Biochemist: The target is Peptidase M15A C-terminal domain-containing protein: MKYFSTFEFDSPDSPGSGMKMDLGFLKMLDKAREVADIPFVITSGYRTPQYNDRVGGVDGSAHTRGFAADIACRDSVSRYNIIKSLQVAGFTRIGIASTFIHVDNDPDKPQEVIWVY

The starting nanobody, numbered sequentially, is: QWQLVESGGGLVQAGGSLRLSCTASGFTVSSSAFGWYRQTAGNEREWVAFINSDDDIGYADSVKGRFTISRDNAKNTVYLQMNSLKPEDTAVYYCATKAPSEDHKGQHKTYWGQGTPVTVSS

Computed backbone of the complex, before any changes:
């Protein structure tokens, strides 16, 4: 990876667990980061099933399979840039929150969707 | 404020021992998971060991049997005892933890110490 290290994706209860991230996902995210040309601050990556339950995540979350990351985002300009860059990199699943953007490439979920939290 | 301060690094001969300390401020070590990582120039930080709030402990294969992680809740400090040191263990050693960054569940931020250099000479 050119722009990320695996520790940025660690589940908080399991330092080192970022090694469980899907390599295909990480390559796509690396591309998105290059296109955006701004730092991506990862606020959630891999989640252990136990941590996912603790934070109220859904069963079968893409985070528990290493297919997802949440990127810090608090302003309209960055939000537009990040979303555009994720789409250019090939992502088709994007969730928008007031303080972050969720992205995943989970093949087992509906494709070509953008949702709000 | 959230802060981690490592200490205990230095120069040591192969086969020797060092004990690294990571003292936390703003975190309670008994309620968080802590990891030790190490980094050589031009490379990614490599995970070394962790201890979590349930006292689960894990080690990278390269250090198993030689390194021991522990914590002292009264001193709010996490330790890495490094025995049978090899030149390959030469690196800057960092401790890290993640804490909630916002009111939204599942969002967190990583906090790093400044690092403590360890040199193992042959």
């Amino acid at each position: 990876m050119k722009y990320f290290s695996t520790f940025e994706f660690d589940s908080p209860d399991s330092p080192g667990s970022g090694m469980k991230m899907d390599l295909g996902f990480l390559k796509m995210l690396d591309k998105a980061r290059e296109v955006a040309d701004i730092p991506f601050v990862i606020t959630s990556g891999y989640r252990t099933p136990q941590y996912n339950d603790r934070v109220g995540g859904v069963d079968g979350s893409a985070h528990t399979r290493g297919f997802a990351a949440d990127i810090a985002c608090r302003d309209s300009v960055s939000r537009y840039n990040i979303i555009k860059s994720l789409q250019v990199a090939g992502f088709t699943r994007i969730g928008i929150a007031s303080t972050f953007i969720h992205v995943d490439n989970d093949p087992d979920k509906p494709q070509e969707v953008i949702w709000v939290y | 404020q959230w802060q981690l301060v490592e200490s205990g690094g230095g120069l040591v001969q192969a086969g020797g021992s060092l004990r690294l300390s990571c003292t936390a401020s703003g975190f309670t070590v008994s309620s968080s998971a802590f990891g030790w990582y190490r980094q050589t120039a031009g490379n990614e930080r490599e995970w070394v060991a962790f201890i979590n709030s349930d006292d689960d402990i894990g080690y990278a294969d390269s250090v198993k049997g030689r390194f021991t992680i522990s914590r002292d809740n009264a001193k709010n400090t996490v330790y890495l005892q490094m025995n049978s040191l090899k030149p390959e263990d030469t690196a800057v050693y960092y401790c890290a933890t993640k804490a909630p960054s916002e009111d939204h569940k599942g969002q967190h931020k990583t906090y790093w110490g400044q690092g403590t250099p360890v040199t193992v000479s042959s």

Structural biologist: All structures and outcomes here are computed, so the rankings reflect predictions rather than measured affinities.

Biochemist: What does Lys98Tyr/Gly106Trp do in the binder's CDR3 loop?

Structural biologist: It scores far below the start. Lys98 normally hydrogen-bonds to the backbone of target Phe7 and lies against Asp10 and Pro12, while the binder's Gly106 backbone bonds to target Ser44. The variant has no reliable placement, so crowding by either ring is only a guess.

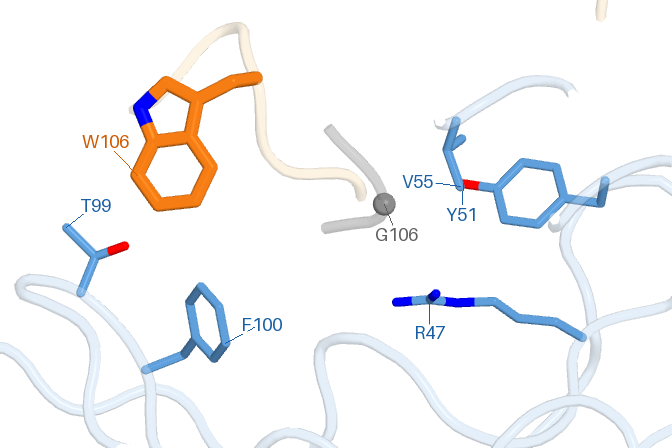
Gly106Trp is overlaid on the earlier pose, with the old residue gray, the new one orange, and target Arg47, Tyr51 and Val55 blue. In every panel, a dashed line is a polar contact in that particular model; only those that persist from model to model count as bonds in the text.

Biochemist: And His108Thr, in the same loop?

Structural biologist: The calculation strongly disfavors it. His108 rests against target Pro12, Thr43 and Ser44, and hydrogen-bonds to the Thr43 backbone through both its backbone and side chain. Threonine leaves the docking uncertain, perhaps because it cannot fill the ring's space.

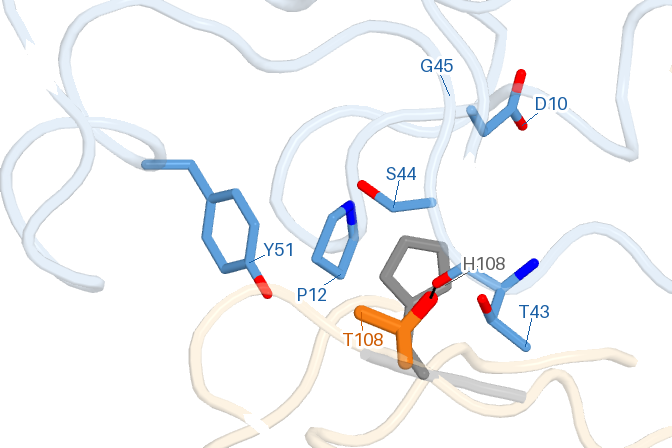
His108Thr is shown with target Pro12, Thr43 and Ser44.

Biochemist: How does Asn52Tyr/His104Tyr fare?

Structural biologist: It also scores far below the start. Asn52 in CDR2 only grazes target Asp13, and His104 in CDR3 leans on target Phe100. No dependable complex emerges, and I cannot tell which tyrosine is responsible.

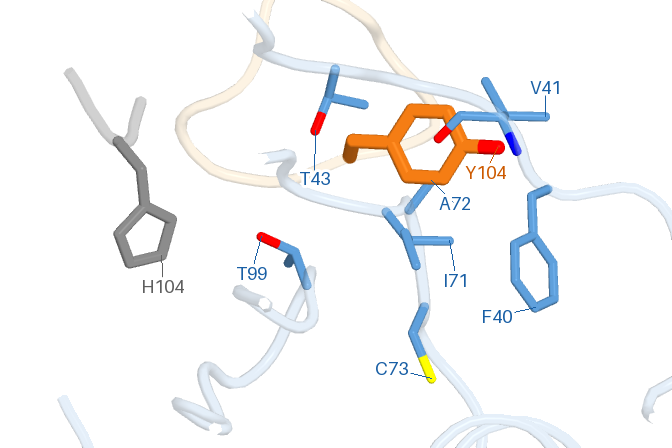
His104Tyr is overlaid on the earlier pose near target Thr43, Ala72 and Thr99.

Biochemist: What about Gly106Val?

Structural biologist: It scores about level with the start, which stays in place. Valine makes a hydrophobic contact with target Val55, but the backbone bond to target Ser44 goes, as does binder His104's contact with target Phe100. The gain and losses may cancel.

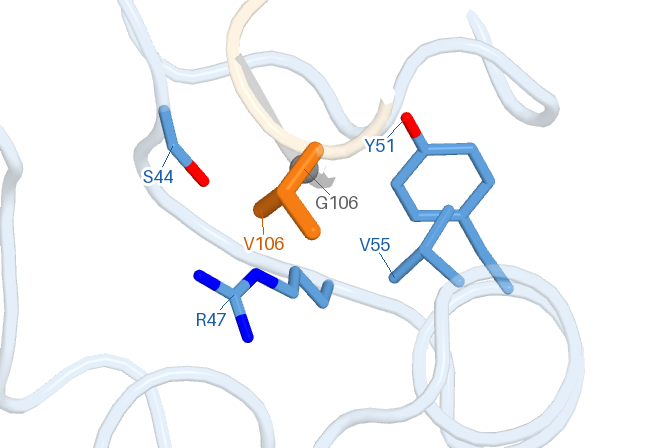
Gly106Val is shown with target Ser44, Tyr51 and Val55.

Biochemist: What happens with His108Lys?

Structural biologist: It is heavily disfavored, and the binder cannot be placed with confidence. A flexible, charged chain probably substitutes poorly for a flat ring that both packs and hydrogen-bonds at target Thr43.

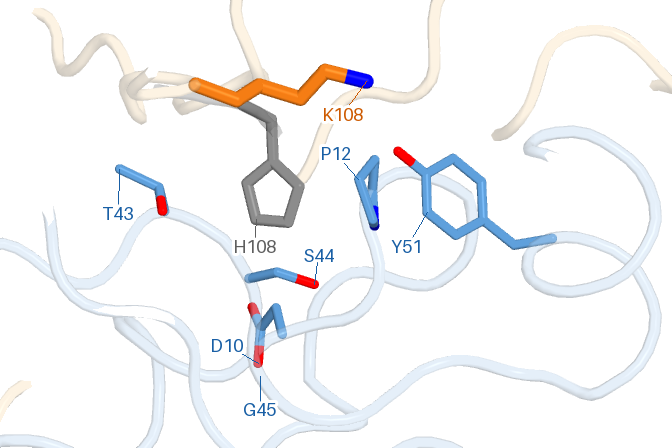
His108Lys is overlaid on the earlier pose beside target Pro12, Thr43 and Ser44.

Biochemist: And Gly35Leu/Lys98Leu?

Structural biologist: That pair scores far below the start, with no trustworthy arrangement. Gly35 in CDR1 just brushes target Pro15, so leucine might lack room there. At binder position 98, leucine cannot donate lysine's hydrogen bond to the target Phe7 backbone. Either could be costly.

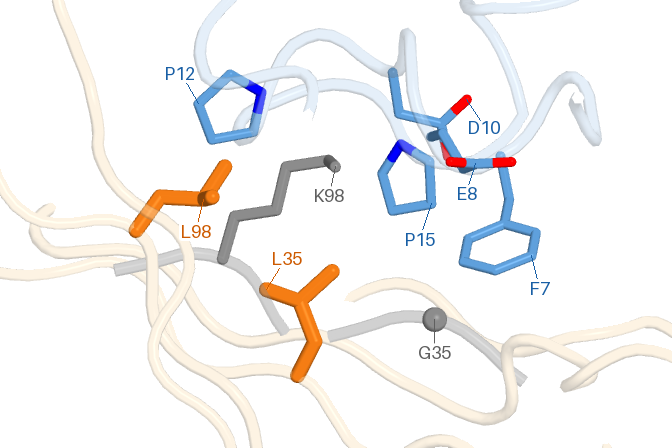
Gly35Leu/Lys98Leu is shown with target Phe7, Asp10, Pro12 and Pro15.

Biochemist: How does Gly106Pro compare?

Structural biologist: The ranking is essentially unchanged, so glycine stays. Proline sits against target Arg47 and Val55, and its backbone bonds to target Tyr51 instead of Ser44. Possibly offsetting this, binder His104 leaves target Phe100, and binder Gln107 loses its hydrogen bond to target Thr43.

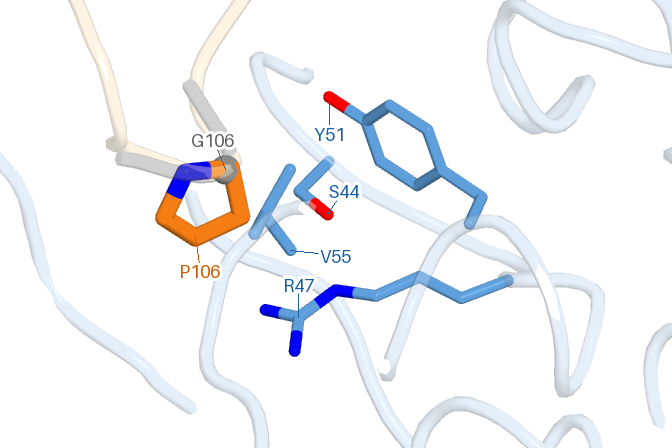
Gly106Pro is shown with target Arg47, Tyr51 and Val55.

Biochemist: What about its neighbor, Gln107Tyr?

Structural biologist: It scores above the start and becomes the best design so far. Glutamine hydrogen-bonds to target Thr43 and Asp70 and touches Phe100, whereas tyrosine lies along target Val41, Ile42 and Thr43. Binder Trp47 gains target Met19, and binder His104 moves from target Phe100 to Ala72. This new packing may outweigh what is lost, including binder Arg45's contact with target Phe7 and binder Gly106's bond to target Ser44.

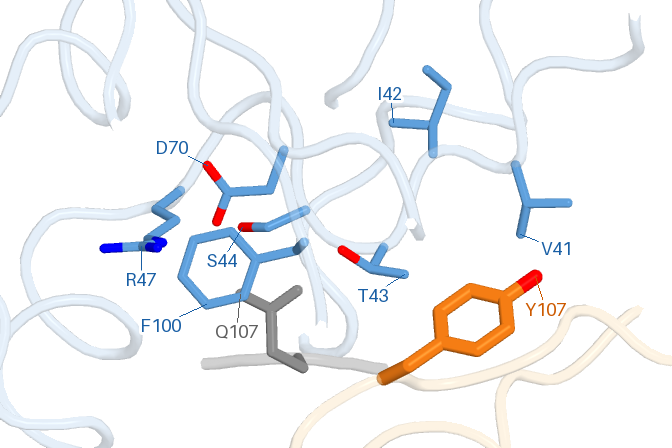
Gln107Tyr is shown with target Val41, Ile42, Thr43 and Asp70.

Biochemist: From there, what does Lys98Arg/Tyr107Gln do?

Structural biologist: It scores far below the best design so far and has no settled docking. It removes the tyrosine lying along target Val41 to Thr43 and amounts to the start plus Arg98. Arginine therefore seems a poor replacement beside target Phe7 and Asp10 in this particular sequence.

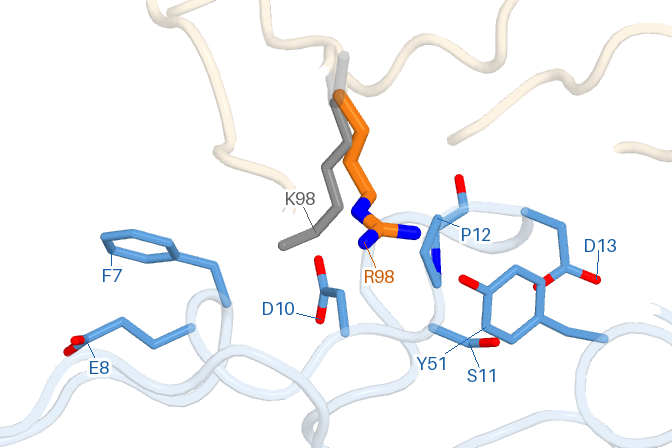
Lys98Arg is overlaid on the earlier pose near target Phe7, Asp10 and Pro12.

Biochemist: And Phe50Asn/Tyr107Arg?

Structural biologist: The calculation sharply disfavors it and offers no clear pose. Phe50 in CDR2 covers target Ser14 and Pro15, and binder Tyr107 covers target Val41 to Thr43. Polar replacements plausibly sacrifice that aromatic packing, though their effects cannot be separated.

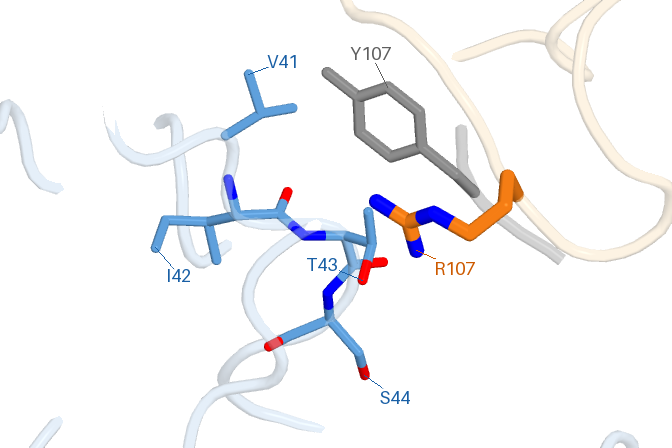
Tyr107Arg is overlaid on the earlier pose beside target Val41, Ile42 and Thr43.

Biochemist: What comes of Asp54Ala/Lys98Ser?

Structural biologist: It scores far below the best design so far, and its position is unresolved. Alanine cannot keep the salt bridge from CDR2's Asp54 to target Arg54, and serine is probably too short to reach the target Phe7 backbone. Either loss might matter.

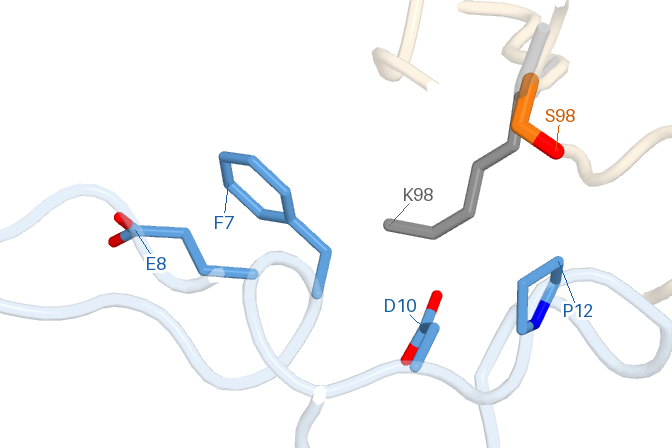
Lys98Ser is overlaid on the earlier pose near target Phe7, Asp10 and Pro12.

Biochemist: How about Phe34Val/Tyr107Gln?

Structural biologist: This variant is favored and becomes the best design so far. Gln107 regains its hydrogen bonds to target Thr43 and Asp70, and binder His108 pairs backbones with target Thr43. Framework Glu44 and Arg45 meet target Ser5 and Phe7, while contacts with target Met19 and Ala72 and a bond to Gly16 drop away.

Only Val34 now differs from the start, so that CDR1 edit accounts for the advantage over it. The contacts do not explain why, since both phenylalanine and valine merely skim target Pro15.

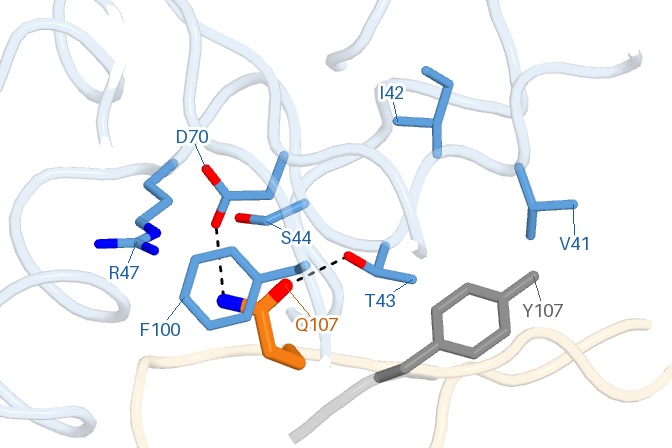
Tyr107Gln is shown with target Thr43, Asp70 and Phe100.

Biochemist: With Val34 carried forward, what does Phe50Asp/Gln107Leu do?

Structural biologist: It is strongly disfavored, with no credible placement. Aspartate puts a charge where a ring covered target Pro15, and leucine cannot make glutamine's hydrogen bonds to target Thr43 and Asp70. Both are plausible mismatches.

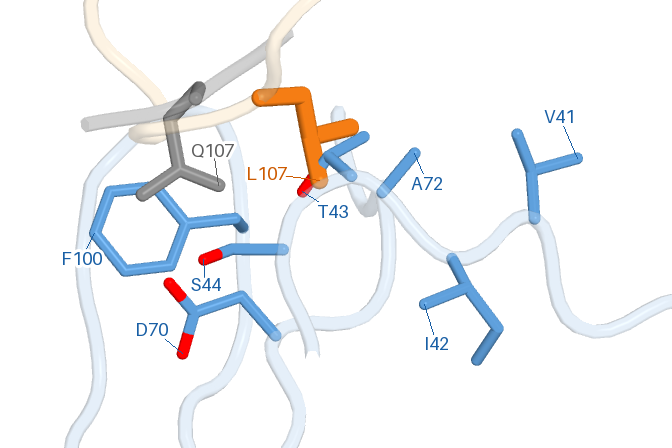
Gln107Leu is overlaid on the earlier pose near target Thr43, Asp70 and Phe100.

Biochemist: And Ala33Leu/Gly106Asp?

Structural biologist: It scores far below the best design so far. Leu33 in CDR1 keeps alanine's contacts with target Asp13 and Pro15. Where glycine makes only glancing contact, Asp106 forms a salt bridge with target Arg47 but also approaches the target's negative Asp70. Binder Trp47, Asn52 and Lys98 lose their hydrogen bonds to the target backbone. Charge repulsion or leucine's bulk may be shifting the fit.

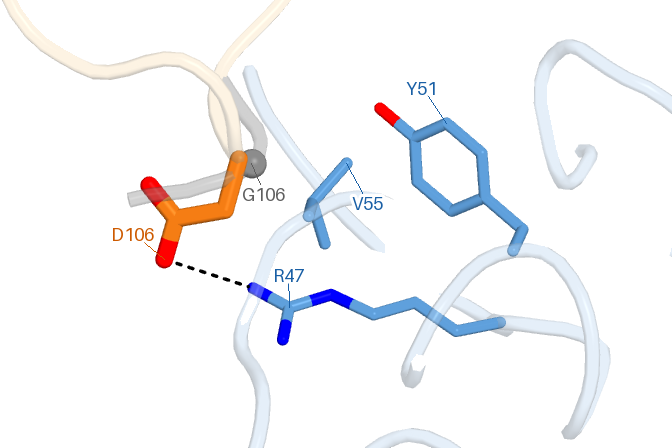
Gly106Asp is shown with target Arg47, Tyr51 and Val55.

Biochemist: Where does Lys105Pro/His108Thr land?

Structural biologist: It scores below the best design so far. Pro105 touches target Val55, where lysine has no consistent contact. Thr108 keeps the bonds to target Thr43 and contact with Pro12, but stops packing against Thr43 and Ser44. Binder Lys98 also loses its bond to target Phe7. Given the result for His108Thr alone, I suspect the missing ring.

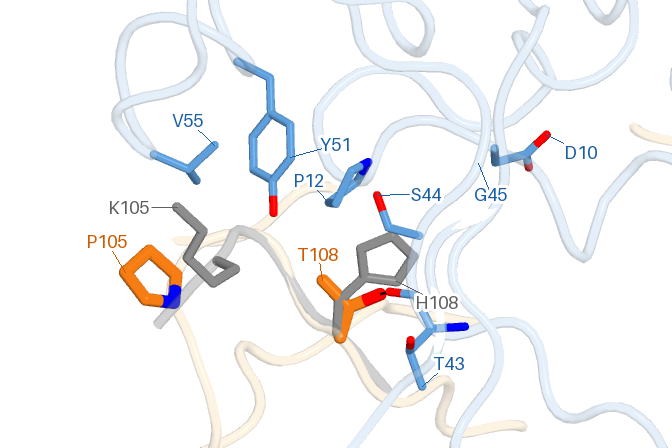
Lys105Pro/His108Thr is shown with target Pro12, Thr43, Ser44 and Val55.

Biochemist: What about Ser32Tyr/Lys98Arg?

Structural biologist: The calculation favors it, and both edits join the best design so far. Arg98 keeps lysine's contacts with target Phe7, Asp10 and Pro12 and adds a salt bridge to Asp10. Position 32 in CDR1 has no persistent target contact before or after. The bridge may help, but the edits arrive together, and arginine fared badly in the earlier sequence.

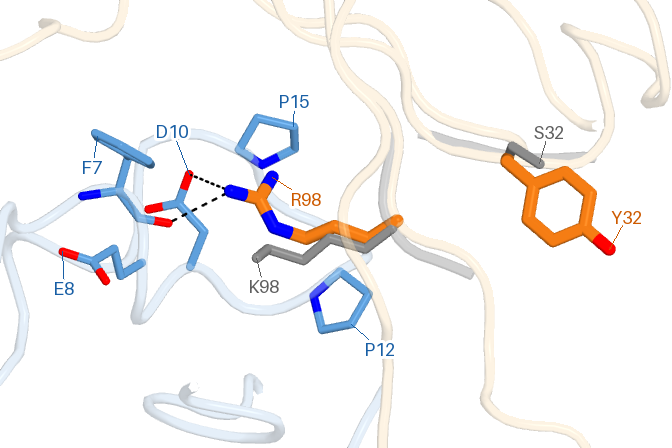
Ser32Tyr/Lys98Arg is shown with target Phe7, Asp10 and Pro12.

Biochemist: Then what does Arg98Lys/His104Asp do?

Structural biologist: It roughly ties, so Arg98 and His104 stay. Lysine gives up the bridge to target Asp10, Asp104 keeps histidine's hydrogen bond to target Thr99, and binder Glu44 gains one to the target Thr6 backbone. Either the bridge contributes little or the other changes compensate.

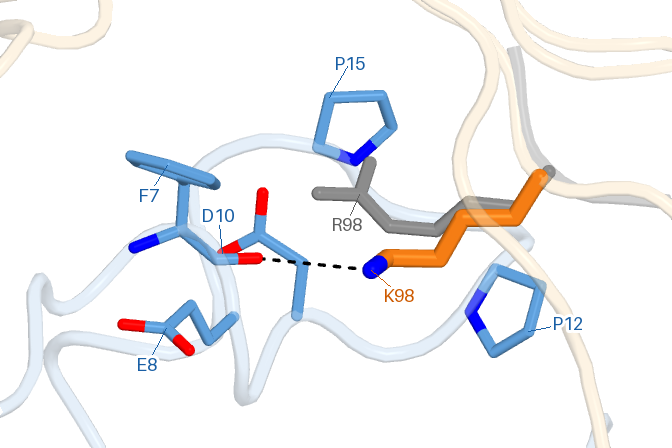
Arg98Lys is shown with target Phe7, Asp10 and Pro12.

Biochemist: And His108Tyr?

Structural biologist: It scores far below the best design so far. Tyrosine keeps histidine's packing and backbone pairing, but its side chain bonds to the backbone of target Glu8 and Asp10 instead of Thr43. Binder Glu44 and Arg98 gain bonds to the target backbone, yet salt bridges vanish between binder Arg98 and target Asp10, and between binder Asp103 and target Arg74. The longer side chain may displace the loop.

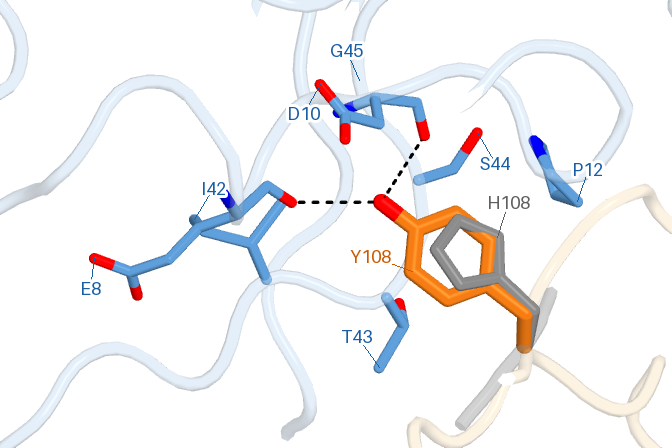
His108Tyr is shown with target Glu8, Asp10, Pro12 and Thr43.

Biochemist: Which design is best overall?

Structural biologist: The one carrying Ser32Tyr/Phe34Val/Lys98Arg, which scores far above the start and has a confidently predicted interface: QWQLVESGGGLVQAGGSLRLSCTASGFTVSSYAVGWYRQTAGNEREWVAFINSDDDIGYADSVKGRFTISRDNAKNTVYLQMNSLKPEDTAVYYCATRAPSEDHKGQHKTYWGQGTPVTVSS

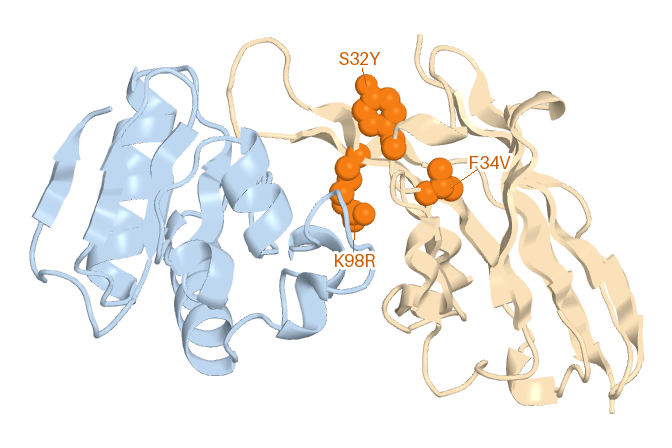
The final complex shows the target in pale blue and the binder in pale orange, with side chains that differ from the start as orange spheres.

Biochemist: So what does this target want from a binder?

Structural biologist: The predictions favor histidine at binder position 108, against target Pro12, Thr43 and Ser44, and a long, positive side chain at binder position 98, reaching target Phe7 and Asp10. Whether arginine suits depends on the surrounding sequence. Binder position 107 takes glutamine for hydrogen bonds to target Thr43 and Asp70, or tyrosine for packing nearby. Binder position 106 accepts glycine, valine or proline.

Outside CDR3, the binder's Tyr37, Arg45 and Trp112 gather around target Phe7, and its Ala33, Trp47 and Phe50 cover target Pro15. Binder Asp54 and Asp103 pair with target Arg54 and Arg74. Valine is favored over phenylalanine at binder position 34, despite minimal contact.

The predictions argue against threonine, lysine or tyrosine at binder position 108. More tentatively, because the evidence comes from paired edits, they disfavor a binder with an uncharged residue at 98, a small polar one at 50, leucine or arginine at 107, or tryptophan or aspartate at 106.